The target was a Fibrobacter member of the "proteins of 100 residues with WXG" family.

Target sequence: MAFFTKSNLEDLRKEADQLSICVEHFLYAAEHIPESDWKTKGFYDNCIEKCNGRLKAIHFLMESIRRGRPVTEEELEESRELEDEKLSKLTKNAK

Starting nanobody (VHH), numbered sequentially along the chain: QVQLVETGGGLVQPGGSLRLSCTASGFTFRYAHMNWVRQAPGKGLEWLSGIWYDGKDTYYADSVKGRFTISRDNAKNTLYLQMNSLQPDDTAVYFCAKGPPSMPLPDGDPDFAIWGQGTQVTVSS

Predicted starting complex, target first:
């Protein structure tokens, strides 16, 4: 618990809210890509998978904090937003 | 309009079971993560359970784990909560809520943007 404040937990919650909205948008986009366009569908499916992975990581971190066990710097870094550079690169390649 | 409507509450004896339903409209239910929350008389909100948009992952508060089961039917735009082994301490108004399936802040109530009106569950002999 020494590494978390109320402000840090609020940031985790805000990130989870944003990721949930992003998943909704990616799901919509993927449903509106023709089946013949496999690359674009695959790109959105990968984006969804990364968002889902981050959401699960945030849930784990918040559950761990509730249970009162220490949270490491590595676990805190996993609660940050998705790697913007990697996600941005994936978005550019979806043309 | 976005709307969540809970049904299925009522009076039940200790040890009994109830199944709650939450019907969604005004948004694409199959894309949304969903949750159940309750409020006992004179108490704050308590997050109970969450489920992923596709139903493949579920989460439970320790207070209900093993007794309650969350599920969804995306074709019917409906969220469910099967409640077994009910006890008087389960007496509350039960709400469904749209949002990520994550626990609330340790020192705060659950904070979801979209809530239902709630359904009363009373466990009494």
């Amino acid at each position: 618990m020494a590494f978390f404040t109320k402000s840090n937990l609020e940031d985790l919650r805000k990130e989870a809210d944003q990721l949930s909205i992003c998943v909704e948008h990616f799901l919509y986009a993927a449903e509106h890509i023709p089946e013949s366009d496999w690359k674009t569908k695959g790109f959105y499916d990968n984006c969804i998978e990364k968002c889902n992975g981050r959401l699960k990581a945030i849930h784990f971190l918040m559950e761990s904090i509730r249970r009162g066990r220490p949270v490491t710097e590595e676990e805190l870094e996993e609660s940050r937003e998705l790697e913007d550079e990697k996600l941005s690169k994936l978005t550019k390649n979806a043309k | 309009q976005v709307q969540l409507v809970e049904t299925g509450g009522g009076l039940v004896q200790p040890g009994g079971s109830l199944r709650l339903s939450c019907t969604a409209s005004g948004f694409t239910f199959r894309y949304a993560h969903m949750n159940w929350v309750r409020q006992a008389p004179g108490k704050g909100l308590e997050w109970l359970s969450g489920i992923w948009y596709d139903g493949k992952d579920t989460y439970y508060a320790d207070s209900v784990k093993g007794r309650f089961t969350i599920s969804r039917d995306n074709a019917k735009n409906t969220l469910y909560l099967q409640m077994n082994s009910l006890q008087p301490d389960d007496t509350a108004v039960y709400f469904c809520a749209k949002g990520p399936p994550s626990m609330p802040l340790p020192d705060g109530d659950p904070d979801f943007a979209i809530w239902g009106q709630g359904t009363q569950v009373t466990v009494s002999s």

All structures and binding outcomes described here were computer predictions, and none was measured.

The first candidate carried Tyr31→Val in the binder's CDR1, and its predicted affinity went down. The tyrosine had rested against target Glu24, Leu27, Tyr28 and Glu31 and formed a hydrogen bond to Glu31. Valine reached only Glu24 and Leu27, so it was probably too short to cover this stretch of helix. A new contact between binder Met103 and target Met62 did not make up the difference.

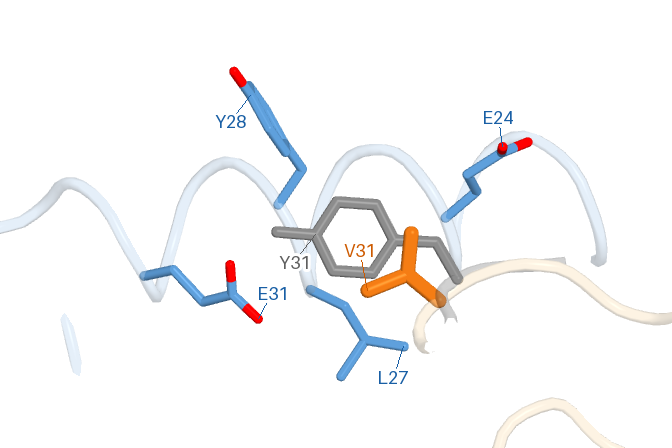
Tyr31→Val, with the old side chain in gray, the new one in orange, and target Glu24, Leu27, Tyr28 and Glu31 in blue. Dashes in these pictures mark polar contacts in a single prediction; the text counts only contacts that most of the models share.

Tyr53→Asp in CDR2, together with Leu105→Met in CDR3, seemed to diminish predicted affinity sharply. Tyr53 had touched target Val23 and Leu27 and hydrogen-bonded to Asn52, while Leu105 had lain against target Leu9 and Glu10. The candidate could not be placed reliably on the target. A carboxylate beside hydrophobic residues is usually costly, but this pair alone could not show which replacement was responsible.

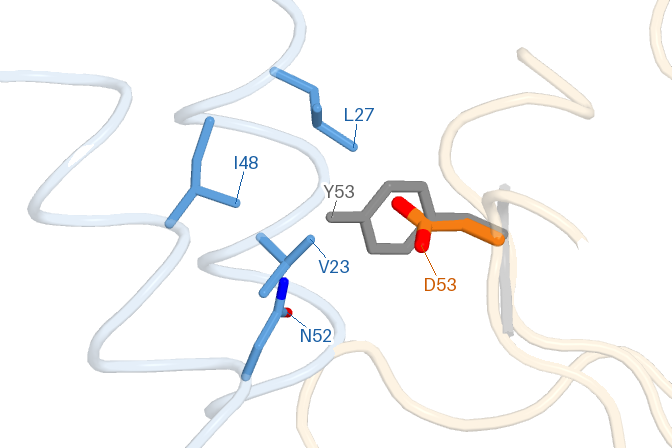
Tyr53→Asp, overlaid on the earlier design's pose, with target Val23, Leu27, Ile48 and Asn52.

When Pro101→Asn was introduced into CDR3 of the starting design, modelled binding was greatly weakened. The proline's backbone had hydrogen-bonded to target His59, and with asparagine no dependable binding arrangement emerged. Because proline restricts backbone rotation, it may have held the loop in a shape that suited the target.

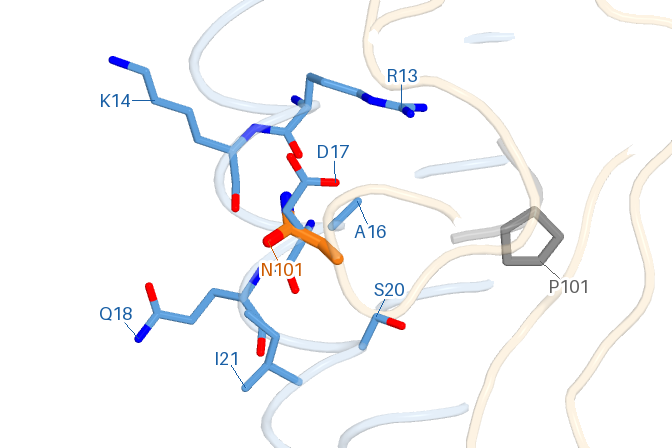
Pro101→Asn, overlaid on the earlier design's pose, near target Arg13, Ala16, Asp17 and Ser20.

Swapped into the starting design, Tyr31→Lys severely impaired predicted binding. Lysine might have seemed a natural partner for target Glu24 and Glu31, yet the complex became too uncertain to assign contacts. Taken with the valine result, this suggested that the site needed tyrosine's broad ring against target Leu27 and Tyr28, and perhaps its hydroxyl, more than a complementary charge.

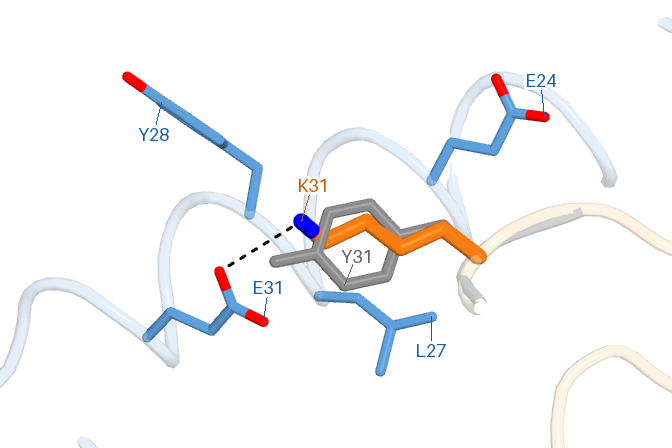
Tyr31→Lys beside target Glu24, Leu27, Tyr28 and Glu31.

In silico, Tyr59→Asn in CDR2 lowered the expected affinity. The binder's tyrosine had leaned on target His59, whereas the smaller asparagine found no lasting partner, probably for lack of reach. Nearby, binder His33 gained a hydrogen bond to target Asn52 but stopped packing against Ser20, and binder Tyr53 lost its own bond to that asparagine.

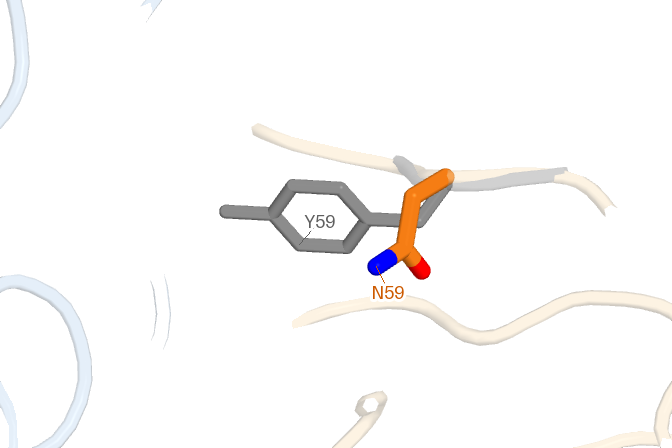
Tyr59→Asn, with the old binder overlaid on the new pose and no target residue near enough to draw.

Once Ala32→Val was made in CDR1, the predicted interaction stayed about the same. Alanine had only grazed target Glu24, and the larger valine packed against it. Binder Trp47 also met target His59, but binder His33 lost both its hydrogen bond and its packing with target Ser20. The gains and losses may have cancelled, and the replacement was not kept.

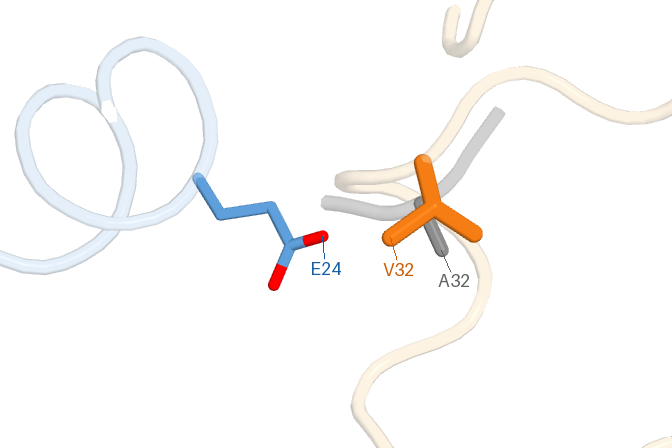
Ala32→Val next to target Glu24.

With Leu105→Met alone, predicted affinity fell steeply. Leucine had contacted target Leu9 and Glu10, while the methionine candidate had no trustworthy placement. Both side chains are hydrophobic, so the difference may have lain in methionine's longer, unbranched and more flexible shape. This replacement could account for the earlier paired loss by itself, which left the effect of Tyr53→Asp unresolved.

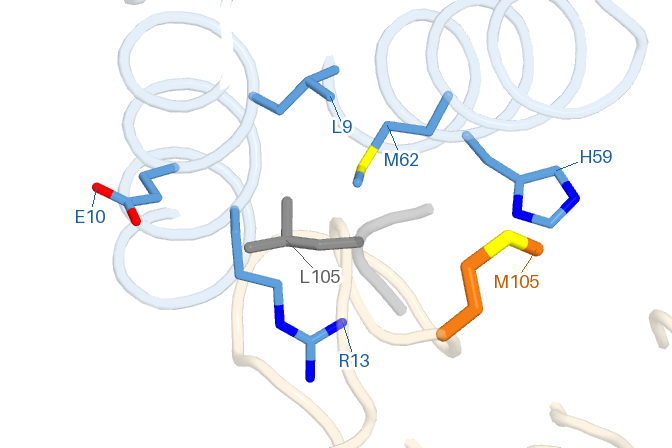
Leu105→Met, overlaid on the earlier design's pose, with target Leu9, Glu10, Arg13 and Met62.

Ser102→Val in CDR3 seemed to enhance affinity in the prediction. Serine had scarcely reached target Arg13 and His59. Valine packed against target His59 and Met62 and made a backbone hydrogen bond to Arg13, while neighbouring binder Met103 also gained contact with target Met62. A compact nonpolar side chain apparently filled space that the small, polar serine had left open. This candidate became the best design so far.

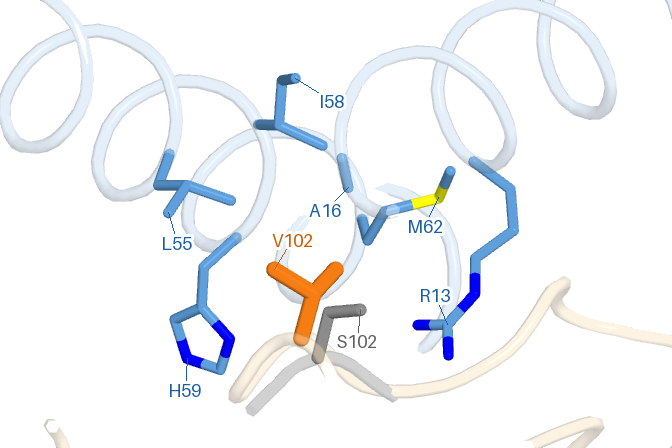
Ser102→Val among target Arg13, Leu55, Ile58, His59 and Met62.

When Pro101→Ala and Leu105→Thr were introduced into the Val102 design, computed binding was much weaker. Pro101 had only brushed target His59 in that design, but Leu105 had touched target Leu9, Glu10 and Met62, with a backbone hydrogen bond to Arg66. No reliable complex emerged for the pair. A looser loop, a loss of hydrophobic surface or both could have been the cause.

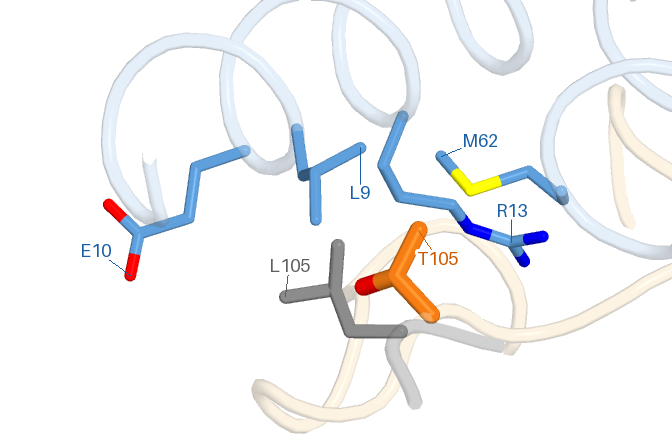
Leu105→Thr, overlaid on the earlier design's pose, with target Leu9, Glu10, Arg13 and Met62.

Swapped together into the best design so far, Asp57→Asn in CDR2 and Gly99→Leu in CDR3 strongly impaired predicted binding. Asp57 had formed a salt bridge with target Lys56, and Gly99 had sat just within reach of target Ser20. The new contacts could not be determined with confidence. Asparagine removed a charge, and leucine may have crowded the loop, but their effects could not be separated.

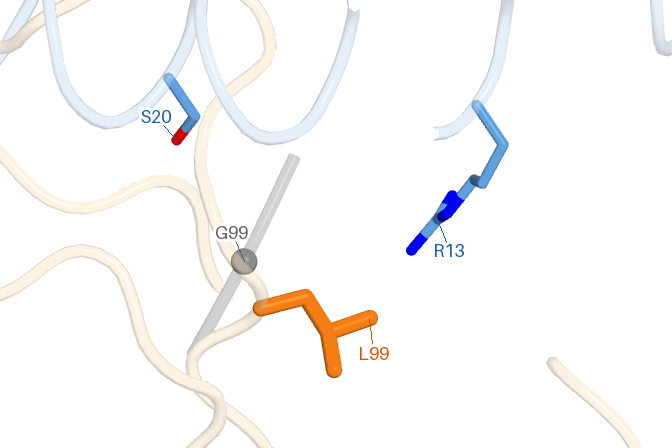
Gly99→Leu, overlaid on the earlier design's pose, with target Arg13 and Ser20.

In silico, Tyr53→His made little difference to expected affinity. Like tyrosine, histidine lay against target Val23 and Leu27 and hydrogen-bonded to Asn52. A smaller ring with a polar group seemed able to do the same job, and the best design so far stayed as it was.

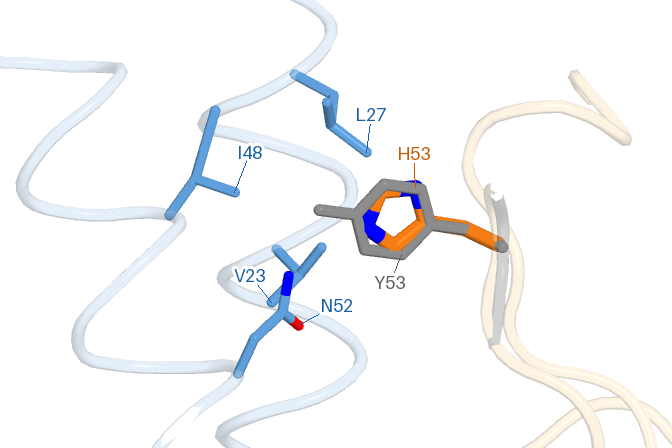
Tyr53→His beside target Val23, Leu27, Ile48 and Asn52.

Once Val102→His was made, the modelled interaction was badly undermined. Histidine touched target Arg13 and Met62 but lacked valine's backbone hydrogen bond to Arg13 and its packing against target His59. Farther away, binder His33 lost its hold on target Ser20 and Val23, and binder Tyr53 lost its bond to target Asn52. If serine had been too small here, histidine was probably too bulky or too polar to let the loops settle.

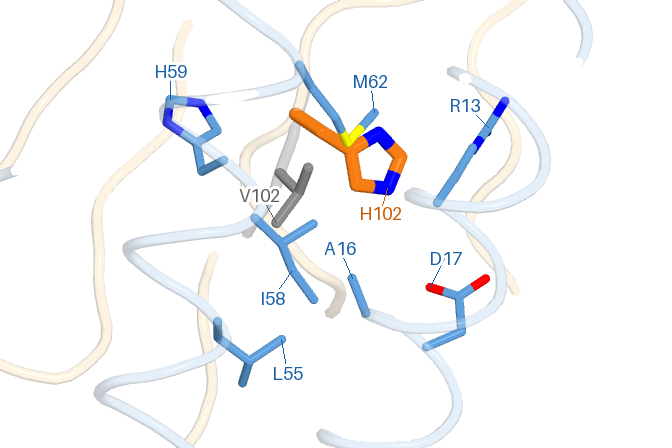
Val102→His among target Arg13, Leu55, Ile58, His59 and Met62.

For Lys98→Asn in CDR3, predicted affinity was down by a wide margin. Lysine had made a salt bridge with target Glu24, which the short, neutral asparagine hardly reached. Binder Met103 also lost contact with target Met62. The charge pair was likely an important anchor, and Lys98 was retained.

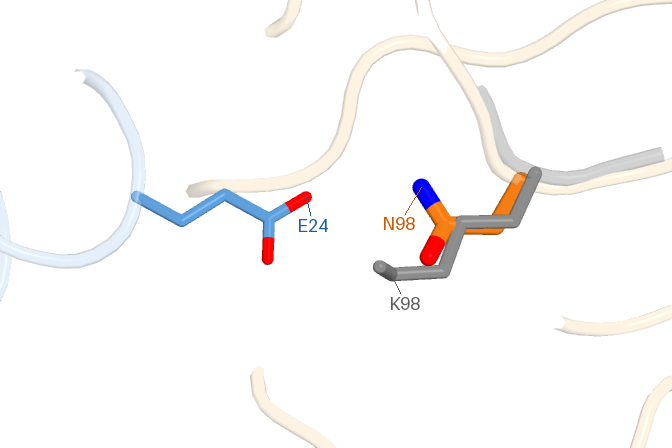
Lys98→Asn opposite target Glu24.

Tyr53→His combined with Tyr59→His appeared to enhance computed affinity. Binder His53 preserved the tyrosine's contacts, while binder His59 both packed against and hydrogen-bonded to target His59. Binder His33 and Trp52 gained hydrogen bonds to target Asn52, and framework Trp47 reached target His59, although binder Val102 lost contact with target Met62. Since Tyr53→His alone had been neutral, the gain probably came from Tyr59→His or from the two acting together. Both were carried forward with Val102.

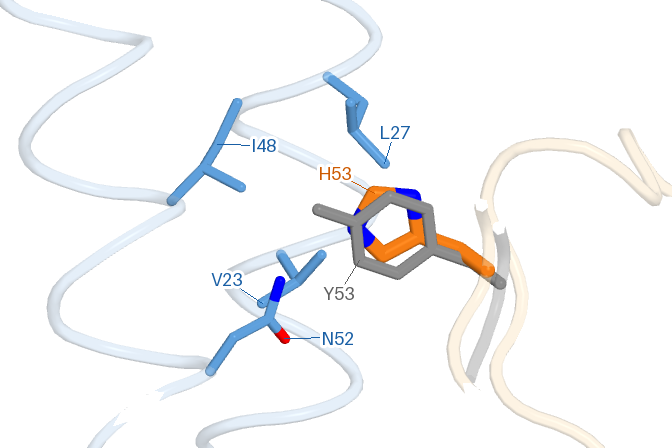
Tyr53→His in the paired candidate, with target Val23, Leu27, Ile48 and Asn52.

When Trp52→Phe was introduced into CDR2 of that design, predicted binding improved. Phenylalanine maintained the packing against target Asn52, Leu55 and Lys56 but could not make tryptophan's hydrogen bond to Asn52. The bond between binder His59 and target His59 disappeared too. The smaller ring may have fitted more comfortably, though the contacts did not explain the gain. Phe52 joined the best design so far.

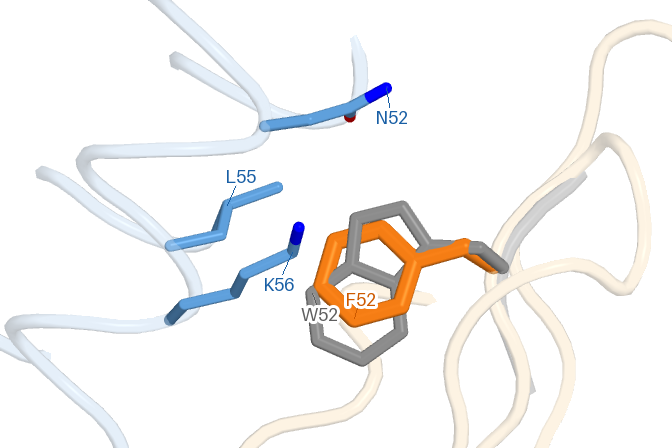
Trp52→Phe against target Asn52, Leu55 and Lys56.

Swapped into the Phe52 design, Pro106→Val in CDR3 did not appreciably alter modelled binding. Proline had rested on target Ile65, whereas valine only skimmed target Arg66, and binder Leu105 lost its backbone hydrogen bond to that arginine. These contacts seemed to contribute little. The proline stayed.

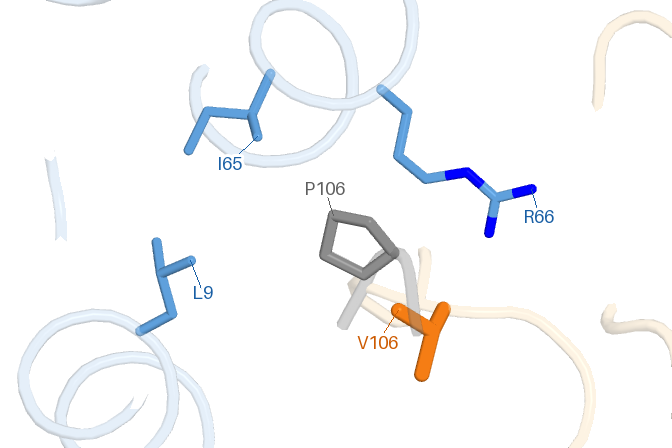
Pro106→Val near target Leu9, Ile65 and Arg66.

In silico, Leu105→Ile left expected affinity about level. Isoleucine still touched target Leu9 and Met62 but gave up the Glu10 contact and the backbone bond to Arg66, while binder Pro106 picked up target Leu9. Set beside the methionine result, this suggested a preference for a branched hydrocarbon side chain. Leucine was retained.

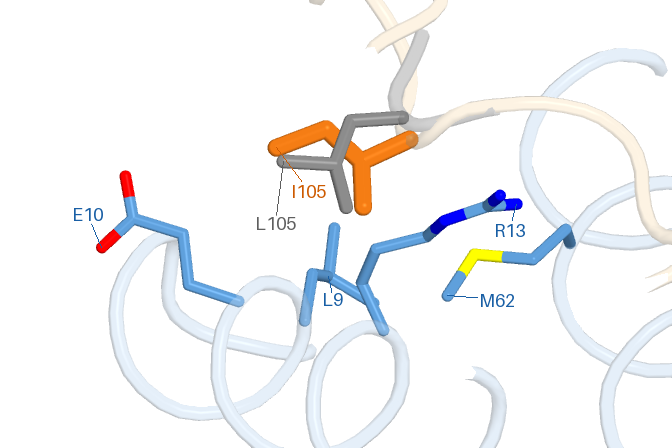
Leu105→Ile with target Leu9, Glu10, Arg13 and Met62.

Once Thr58→Lys in CDR2 and Met103→Leu in CDR3 were made, the predicted interaction remained much as in the best design so far. Neither threonine nor lysine at binder position 58 engaged the target consistently. Leu103 kept methionine's backbone hydrogen bond to target His59 and its packing against Met62, Glu63 and Arg66, losing only the packing against that histidine. Leucine seemed an adequate hydrophobic substitute in this pairing, but neither replacement was adopted.

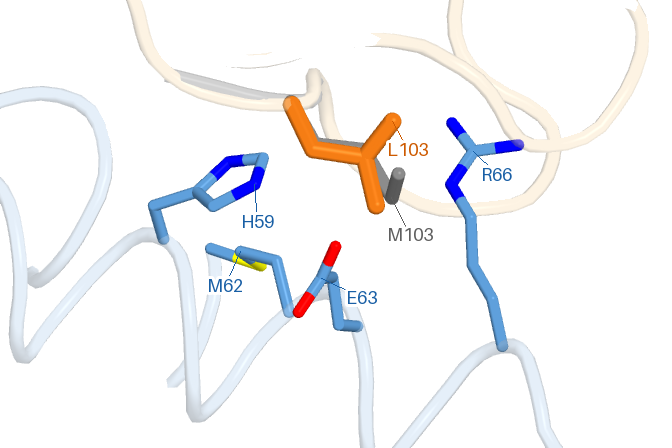
Met103→Leu beside target His59, Met62, Glu63 and Arg66.

The best design overall carried Trp52→Phe, Tyr53→His, Tyr59→His and Ser102→Val. Its predicted binding was far better than that of the starting design, and its interface was modelled with confidence.

Final sequence: QVQLVETGGGLVQPGGSLRLSCTASGFTFRYAHMNWVRQAPGKGLEWLSGIFHDGKDTHYADSVKGRFTISRDNAKNTLYLQMNSLQPDDTAVYFCAKGPPVMPLPDGDPDFAIWGQGTQVTVSS

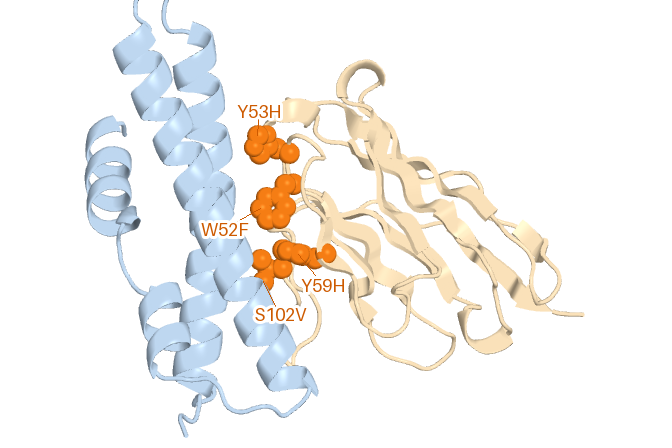
The whole final complex, with the target in pale blue, the binder in pale orange and the side chains that differ from the start as orange spheres.

The predictions favored a binder that covered the target's helices with closely fitting rings and compact hydrophobic side chains, supported by salt bridges. In CDR3, that meant valine at 102 against target Leu55, Ile58 and His59, leucine or isoleucine at 105 against target Leu9 and Met62, and a positive Lys98 opposite target Glu24. Pro101 was also favored, perhaps for loop shape, while positions 103 and 106 tolerated the hydrophobic alternatives tried.

In CDR1 and CDR2, the predictions favored rings: tyrosine at 31 along target Glu24 to Glu31, phenylalanine at 52 against target Asn52, Leu55 and Lys56, histidine or tyrosine at 53 over target Val23 and Leu27, and histidine at 59, tested only alongside His53, facing target His59. They argued against giving up the ring at binder position 31 or 59, removing the charge at 98, or placing asparagine at 101, histidine at 102 or methionine at 105. Binder Asp53, Asn57, Leu99, Ala101 and Thr105 appeared only in unfavorable pairs, so each warranted caution without being individually ruled out.